A helical minibinder against a PRC-barrel domain protein

The surface covered by the binder consisted of short strands and the loops between them, with a little helix at one edge. It mixed exposed hydrophobic side chains with glycines that left the backbone accessible, and charged residues lay around its rim. It belonged to a PRC-barrel domain-containing protein from Actinomycetota, whose sequence here may represent a single domain.

Target sequence: MLFSKSRKHKVVSTGTAETVARVKGFVVDPATRHVVALMVRKSKQGDTLPWTRISGFGPDAVTVADEAAIGPADEPIAALSGKSNTMLKKQAISSFGDHIGTVTDVAFDGDTGAIQSVLVDGEPVPADRLLGVGSYAVVLEAEPTP

Starting binder, 90 residues: SNLKKNIRAIFQEGGFTPGGPEADFEALIKILELVKNDKEYFERTEKFFNIMIKAGRESKLSKKERKAVDKKIKELEKKIKEVKKELEKQ

Modelled complex:
Amino acid sequence: MLFSKSRKHKVVSTGTAETVARVKGFVVDPATRHVVALMVRKSKQGDTLPWTRISGFGPDAVTVADEAAIGPADEPIAALSGKSNTMLKKQAISSFGDHIGTVTDVAFDGDTGAIQSVLVDGEPVPADRLLGVGSYAVVLEAEPTP
Amino acid sequence: SNLKKNIRAIFQEGGFTPGGPEADFEALIKILELVKNDKEYFERTEKFFNIMIKAGRESKLSKKERKAVDKKIKELEKKIKEVKKELEKQ
């Protein structure tokens, strides 16, 4: 799954078969390298959908058991939320401080939320190199010396 | 090397893992302290520090964040100058 292709997904309640929100963005915890929540819009319940409340993340839609899965962010998710913690369009730097490029996309596992790779200028960088997401840069570990 | 390991720890345990822009500059100051005696490494990280300083100065922040971030930027700039002077003695 890619952030750029998933951010417009409908959020559908399996209980009512109704669209209850739309995906706006992604909340990433760079320490665990997981998507921990989705930011959503067009819901009266709030702006946050915790990953643990997702029933399925499909190619065209995200499913929840009911609309109550959406709510205001809890404190840990709120700390990771917001524009200053997004990844797309940020510069990517190495742990040595070298400029690598610009984050153009993020690949993730739709079943687990695990980050698979960070795409820098379109080239995949394995997720195990992801060290941090700062306000102004994404930090990737420099490759090991052979 | 131990230097790479210590820098990785700063990114994983401190700034750049939420906390906002002030915490990011706090992490950069810590990284500077680790690289200050390694001229080659310092020169590589100096380019990164300058990119971050420019981004921090140009960003839109609340009045409280602006004040806090600008203070950290000034501290970082001062420490960079001190490290450059020290490395020129080598």

The binder presented three helices and their adjoining loops. All structures and outcomes were computed rather than measured, each effect coming from a comparison of predicted interfaces. Every design was built on the best one so far, the incumbent, and judged against it. Edited residues are always the binder's.

The first design combined Q12->R and F16->H. Q12, in helix 1, grazed target R33 and L131, while the loop residue F16 lay against target G132, G134 and V139 and made a backbone hydrogen bond with V133. Predicted affinity was lower. The binder shifted, bringing R12 against target A31 and leaving H16 only faintly touching D29, A31 and A79. Losing the phenyl ring's seat may have mattered, but the edits were not separated.

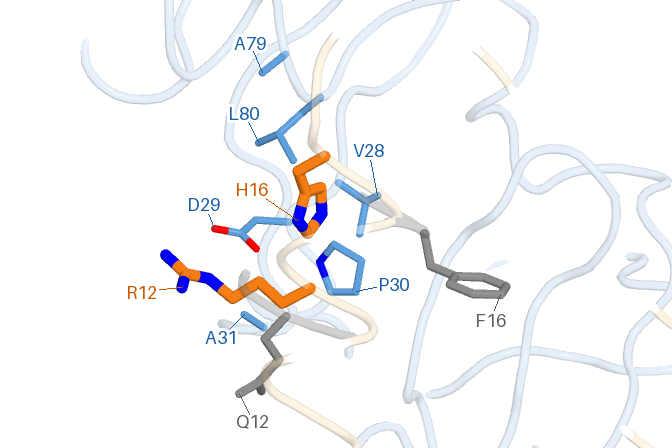
F16->H and Q12->R near target D29, A31 and A79, with the old binder laid onto the new pose; old side chains are gray, new ones orange and target residues blue. Only one of the repeated predictions is pictured each time, with dashes for its possible hydrogen bonds; the text goes by what most predictions agree on, which may be fewer bonds.

F11->R replaced a helix 1 ring that rested on target L131 and V139. This design underperformed in silico. R11 still reached L131 but lost V139 and came close to target R33, so it probably traded hydrophobic contact for repulsion between like charges.

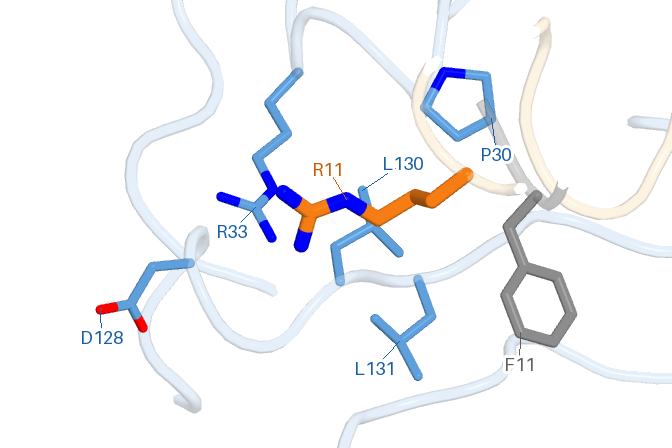
F11->R near target R33 and L131, with the old binder laid onto the new pose.

Q12->S shortened the glutamine that skimmed target R33 and L131. The calculation favored it, and it entered the incumbent. S12 settled against target A31, and binder R8 gained a hydrogen bond to the backbone of target D128, although it also neared R33. A small side chain perhaps let helix 1 sit more snugly.

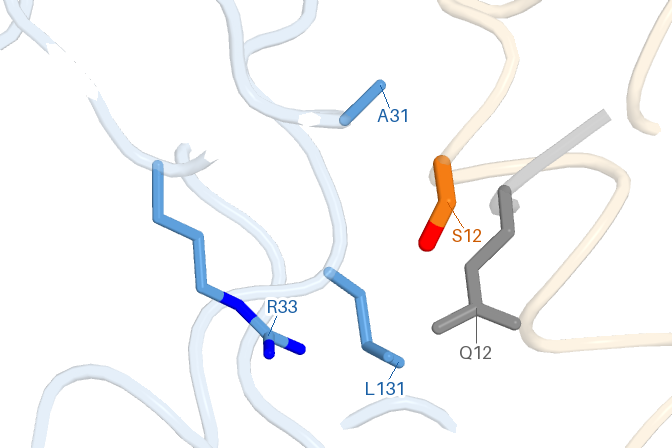
Q12->S with target A31, R33 and L131.

In helix 2, D24->Q altered an aspartate that touched target G134 and hydrogen-bonded to both the backbone and side chain of S135. Predicted affinity was higher, and the edit was kept. Q24 preserved those bonds and fitted more closely against S135, while binder S12 gained a backbone hydrogen bond with target L131. Some contacts with target S135 and Y136 were lost elsewhere, but the longer, neutral amide apparently suited this loop better.

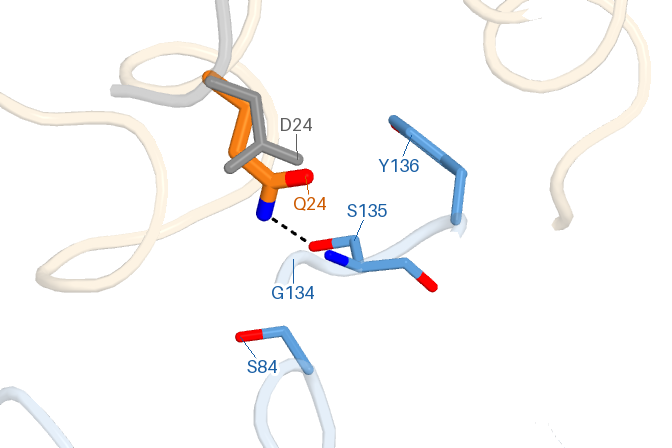
D24->Q beside target G134, S135 and Y136.

Y41->R and F48->L were made together in helix 3. Y41 had leaned on target F96, and F48 had spanned I93, S95, F96, G97 and V139. The pair was predicted to be very harmful. The binder adopted a different pose, with L48 touching only target S95, and R41 near R33, bonded to the D128 backbone and paired with E141. These polar contacts seemingly could not replace the aromatic packing.

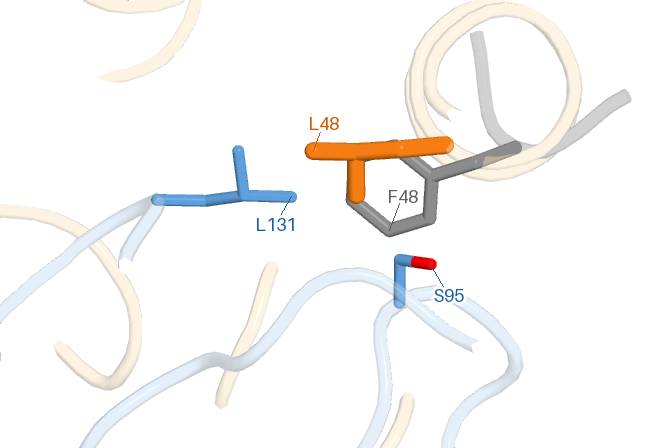
F48->L with target S95 and L131, the old binder laid onto the new pose.

R8->M changed a helix 1 arginine that lay near target R33, touched L131, bonded to the D128 backbone and formed a salt bridge with E141. Predicted affinity was far lower, and no reliable placement of the binder emerged. Methionine has similar reach but no charge or side-chain hydrogen-bond donor, which suggested that the polar tip mattered.

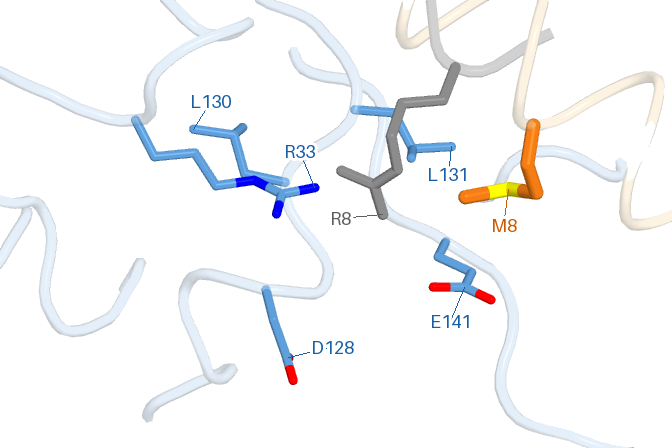
R8->M among target R33, D128, L131 and E141.

The loop edit T17->I replaced a threonine that contacted target P30 and V133, bonding through its backbone to N85 and also to the backbone of V133. It was strongly disfavored by the calculation. I17 lay against target G132 and V133 without those hydrogen bonds, and binder S12 lost its bond with L131. The threonine hydroxyl probably helped hold this loop in register.

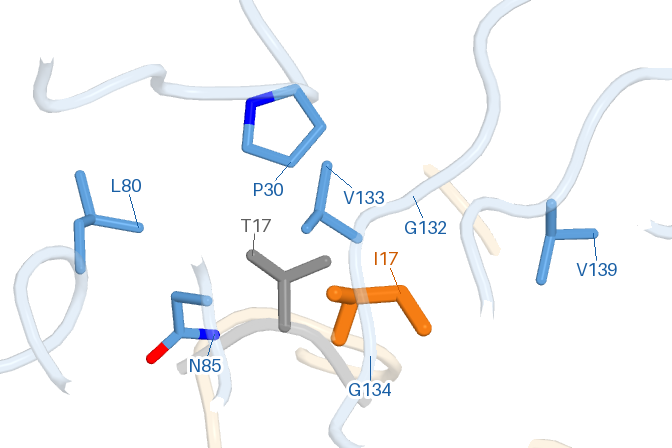
T17->I with target P30, N85, G132 and V133.

Another design paired Y41->H with R44->F. Both helix 3 residues had rested on target F96, and R44 also touched and hydrogen-bonded to T145. It underperformed badly in silico, yielding no dependable complex. Disturbed packing around F96 was a plausible cause, though either edit could have been responsible.

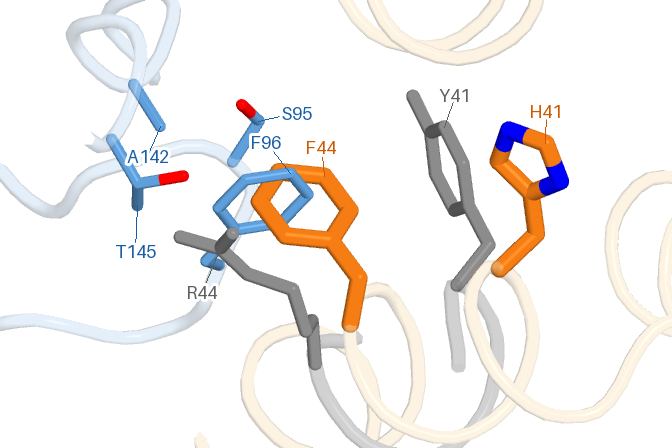
Y41->H and R44->F near target F96 and T145, with the variant laid onto the earlier design's pose.

R44->F was then combined with K47->N, which replaced a helix 3 lysine that lay on target G97 and formed a salt bridge with D98. Predicted affinity was much lower, and the binder's position was uncertain. The design had shed positive charge beside an acidic target loop, a possible explanation that did not single out either edit.

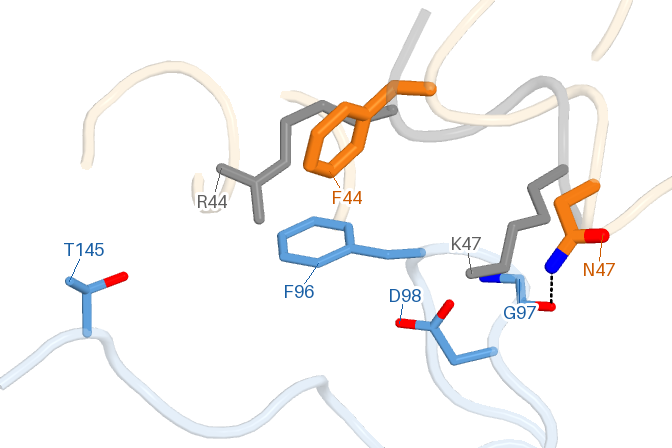
K47->N and R44->F with target F96, G97, D98 and T145.

Q24->D restored the original aspartate facing target G134 and S135, while R44->E reversed the charge beside F96 and T145. The calculation heavily disfavored the combination and gave no trustworthy pose. Because D24 had been compatible with a docked binder earlier, suspicion fell on position 44, although it was never edited alone.

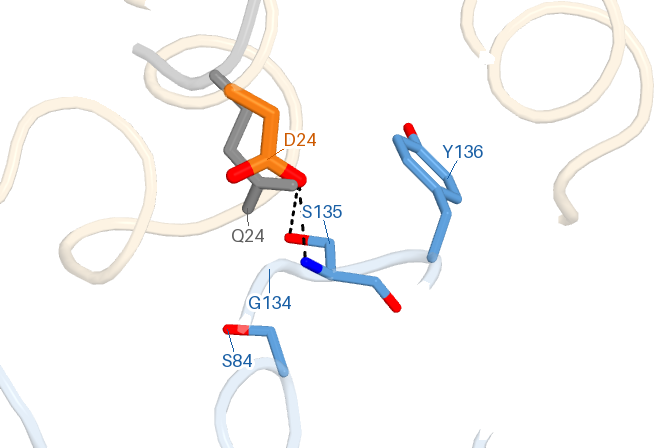
Q24->D with target G134, S135 and Y136.

F48->Y added a hydroxyl to the ring nestled among target I93, S95, F96, G97 and V139. This was predicted to be severely harmful, and the binder could not be placed with confidence. The site probably offered neither room nor a hydrogen-bond partner for a buried polar group.

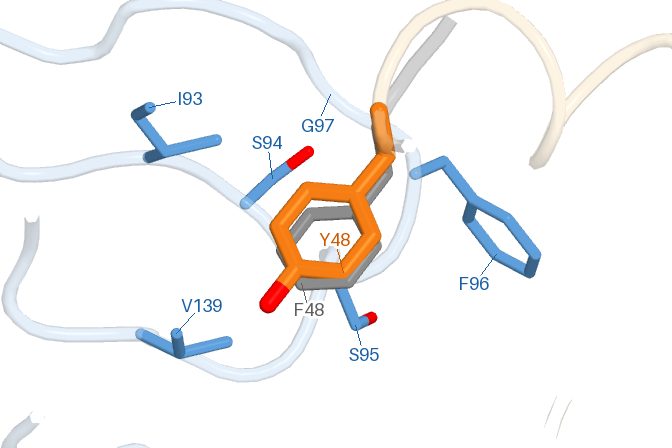
F48->Y among target I93, S95, F96, G97 and V139.

G20->N gave a side chain to a loop glycine that just brushed target S135. Predicted affinity was lower. N20 only grazed target A79, and binder T17 gained contacts with A79 and L80, while S12 lost P30 and A31. Glycine may have permitted a loop shape that kept helix 1 seated.

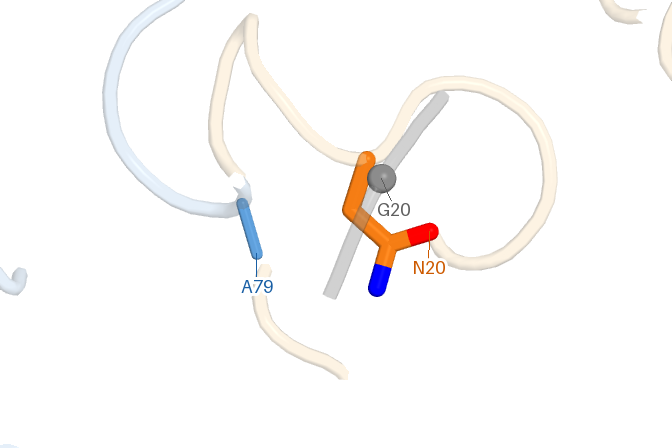
G20->N near target A79, with the old binder laid onto the new pose.

S59->Y enlarged a loop serine that touched target Y136. The design outperformed the incumbent in silico by a wide margin and replaced it. Y59 covered both S135 and Y136 of the target, binder P21 gained a backbone hydrogen bond to Y136, and binder I51 met target I93. The broad ring likely buried surface that serine had left open.

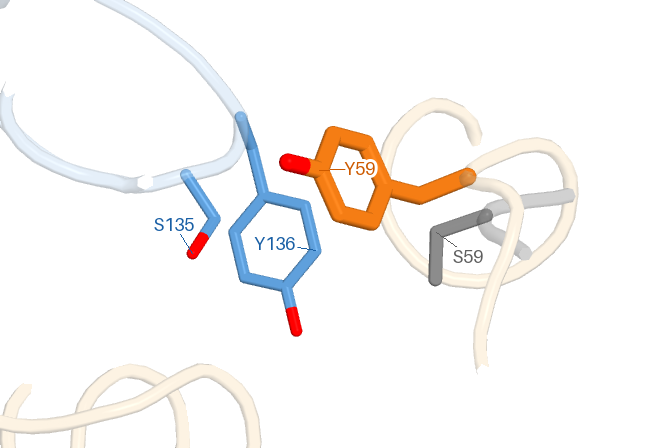
S59->Y with target S135 and Y136.

F48->S removed the ring from the patch running from target I93 to G97 and across to V139. Predicted affinity was far lower. S48 touched only G97, and although binder M52 reached target I93, the patch was presumably left underfilled. Together with the tyrosine result, this pointed to a close requirement for both size and hydrophobicity.

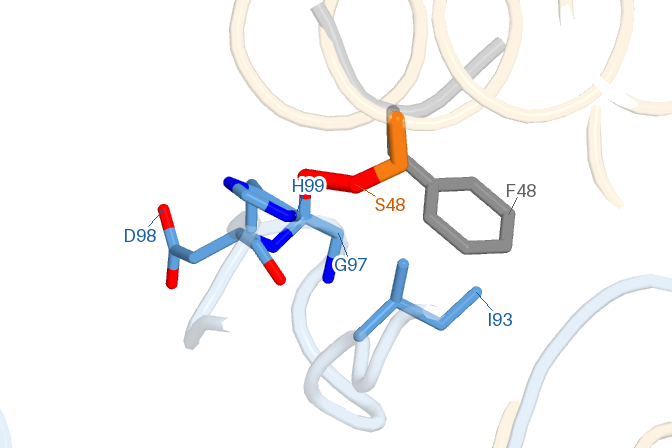
F48->S near target I93 and G97, with the old binder laid onto the new pose.

F16->Y and P18->L were introduced in the same loop. F16 lay along target G132, V133, G134 and V139, whereas P18 scarcely reached A79. The pair was predicted to be helpful and was carried forward. Y16 retained the ring's contacts and added a hydrogen bond to the backbone of target A137, while L18 rested against A79 and L80. The new bond, the added hydrophobic contact or both could have produced the gain.

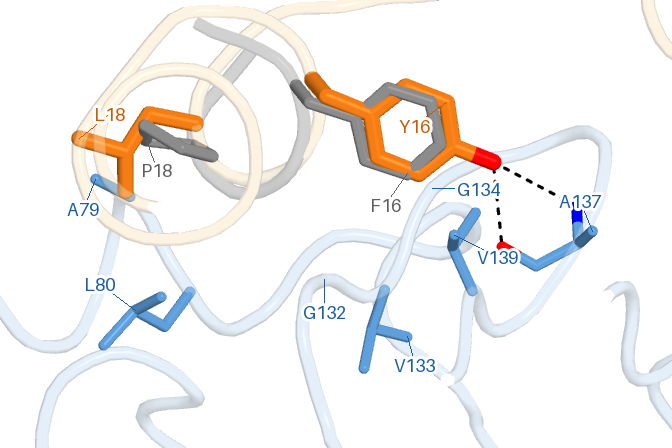
F16->Y and P18->L with target A79, L80, G132, G134, A137 and V139.

Y16->D replaced that same ring, and A55->G trimmed a helix 3 alanine in marginal contact with target Q91 and Y136. The design was strongly disfavored by the calculation, with no credible docked arrangement. A carboxylate would poorly replace a ring lying across glycines and valines, but the new glycine could also have weakened the helix.

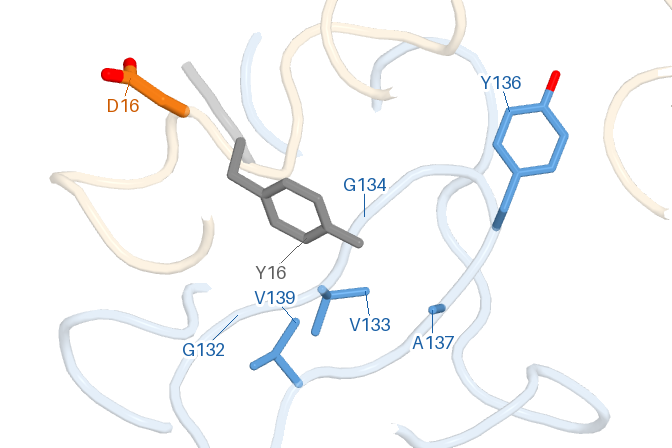
Y16->D with target G132, V133, G134, A137 and V139.

F11->Y put a hydroxyl on the ring facing target L131 and V139. The edit was predicted to be harmless but of no real benefit, and the incumbent kept F11. Y11 made the same contacts, suggesting that the hydroxyl was accommodated without finding a partner.

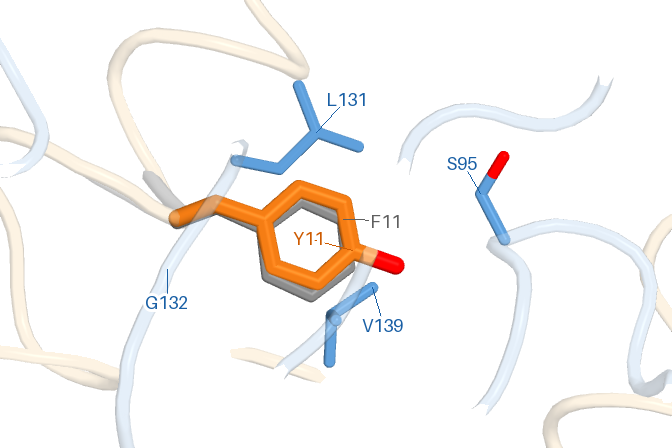
F11->Y with target L131 and V139.

F11->A cut the side chain over target L131 and V139 down to a methyl group. Predicted affinity was much lower, and no convincing pose remained. Alongside the arginine and tyrosine results, this implied that the position needed a large hydrophobic face.

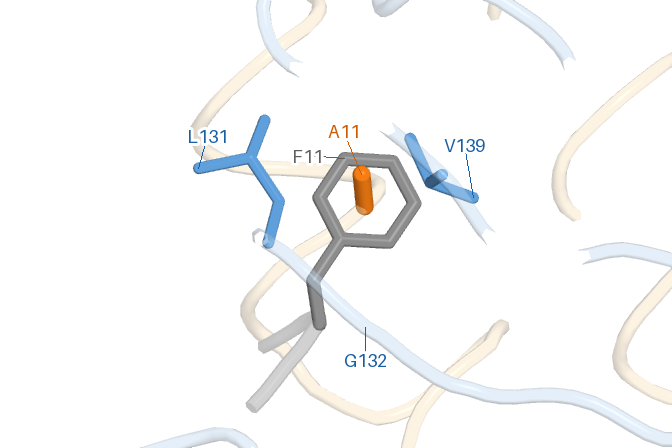
F11->A with target L131 and V139.

The best design overall carried Q12->S, D24->Q, S59->Y, F16->Y and P18->L. Its modelled interface was confident, and it far outperformed the starting binder in silico.

Final binder: SNLKKNIRAIFSEGGYTLGGPEAQFEALIKILELVKNDKEYFERTEKFFNIMIKAGREYKLSKKERKAVDKKIKELEKKIKEVKKELEKQ

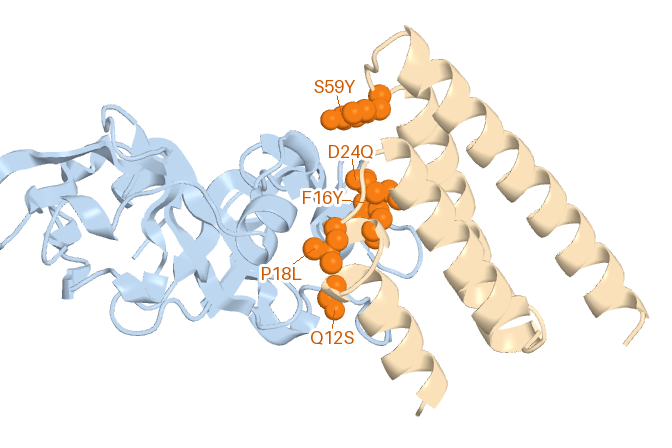
The final complex, with the target pale blue, the binder pale orange and side chains that differ from the start as orange spheres.

Taken together, the predictions favored aromatic coverage of this target: phenylalanine or tyrosine at binder position 11 over L131 and V139, phenylalanine at 48 between I93, F96 and V139, and tyrosine at 59 against S135 and Y136. Tyrosine at 16 along the target's G132 to G134 strand and leucine at 18 against A79 and L80 were favored as a pair.

Around these anchors, the calculations preferred binder side chains able to hydrogen-bond with the target, namely arginine at 8, threonine at 17 and glutamine at 24, along with a small serine at 12 and glycine at 20. They supported keeping binder Y41, R44 and K47 on the side facing target F96 and D98, though only on the evidence of combined edits. The changes they argued against were shrinking or charging the aromatic anchors, adding a hydroxyl at 48, and making 8 or 17 purely hydrophobic.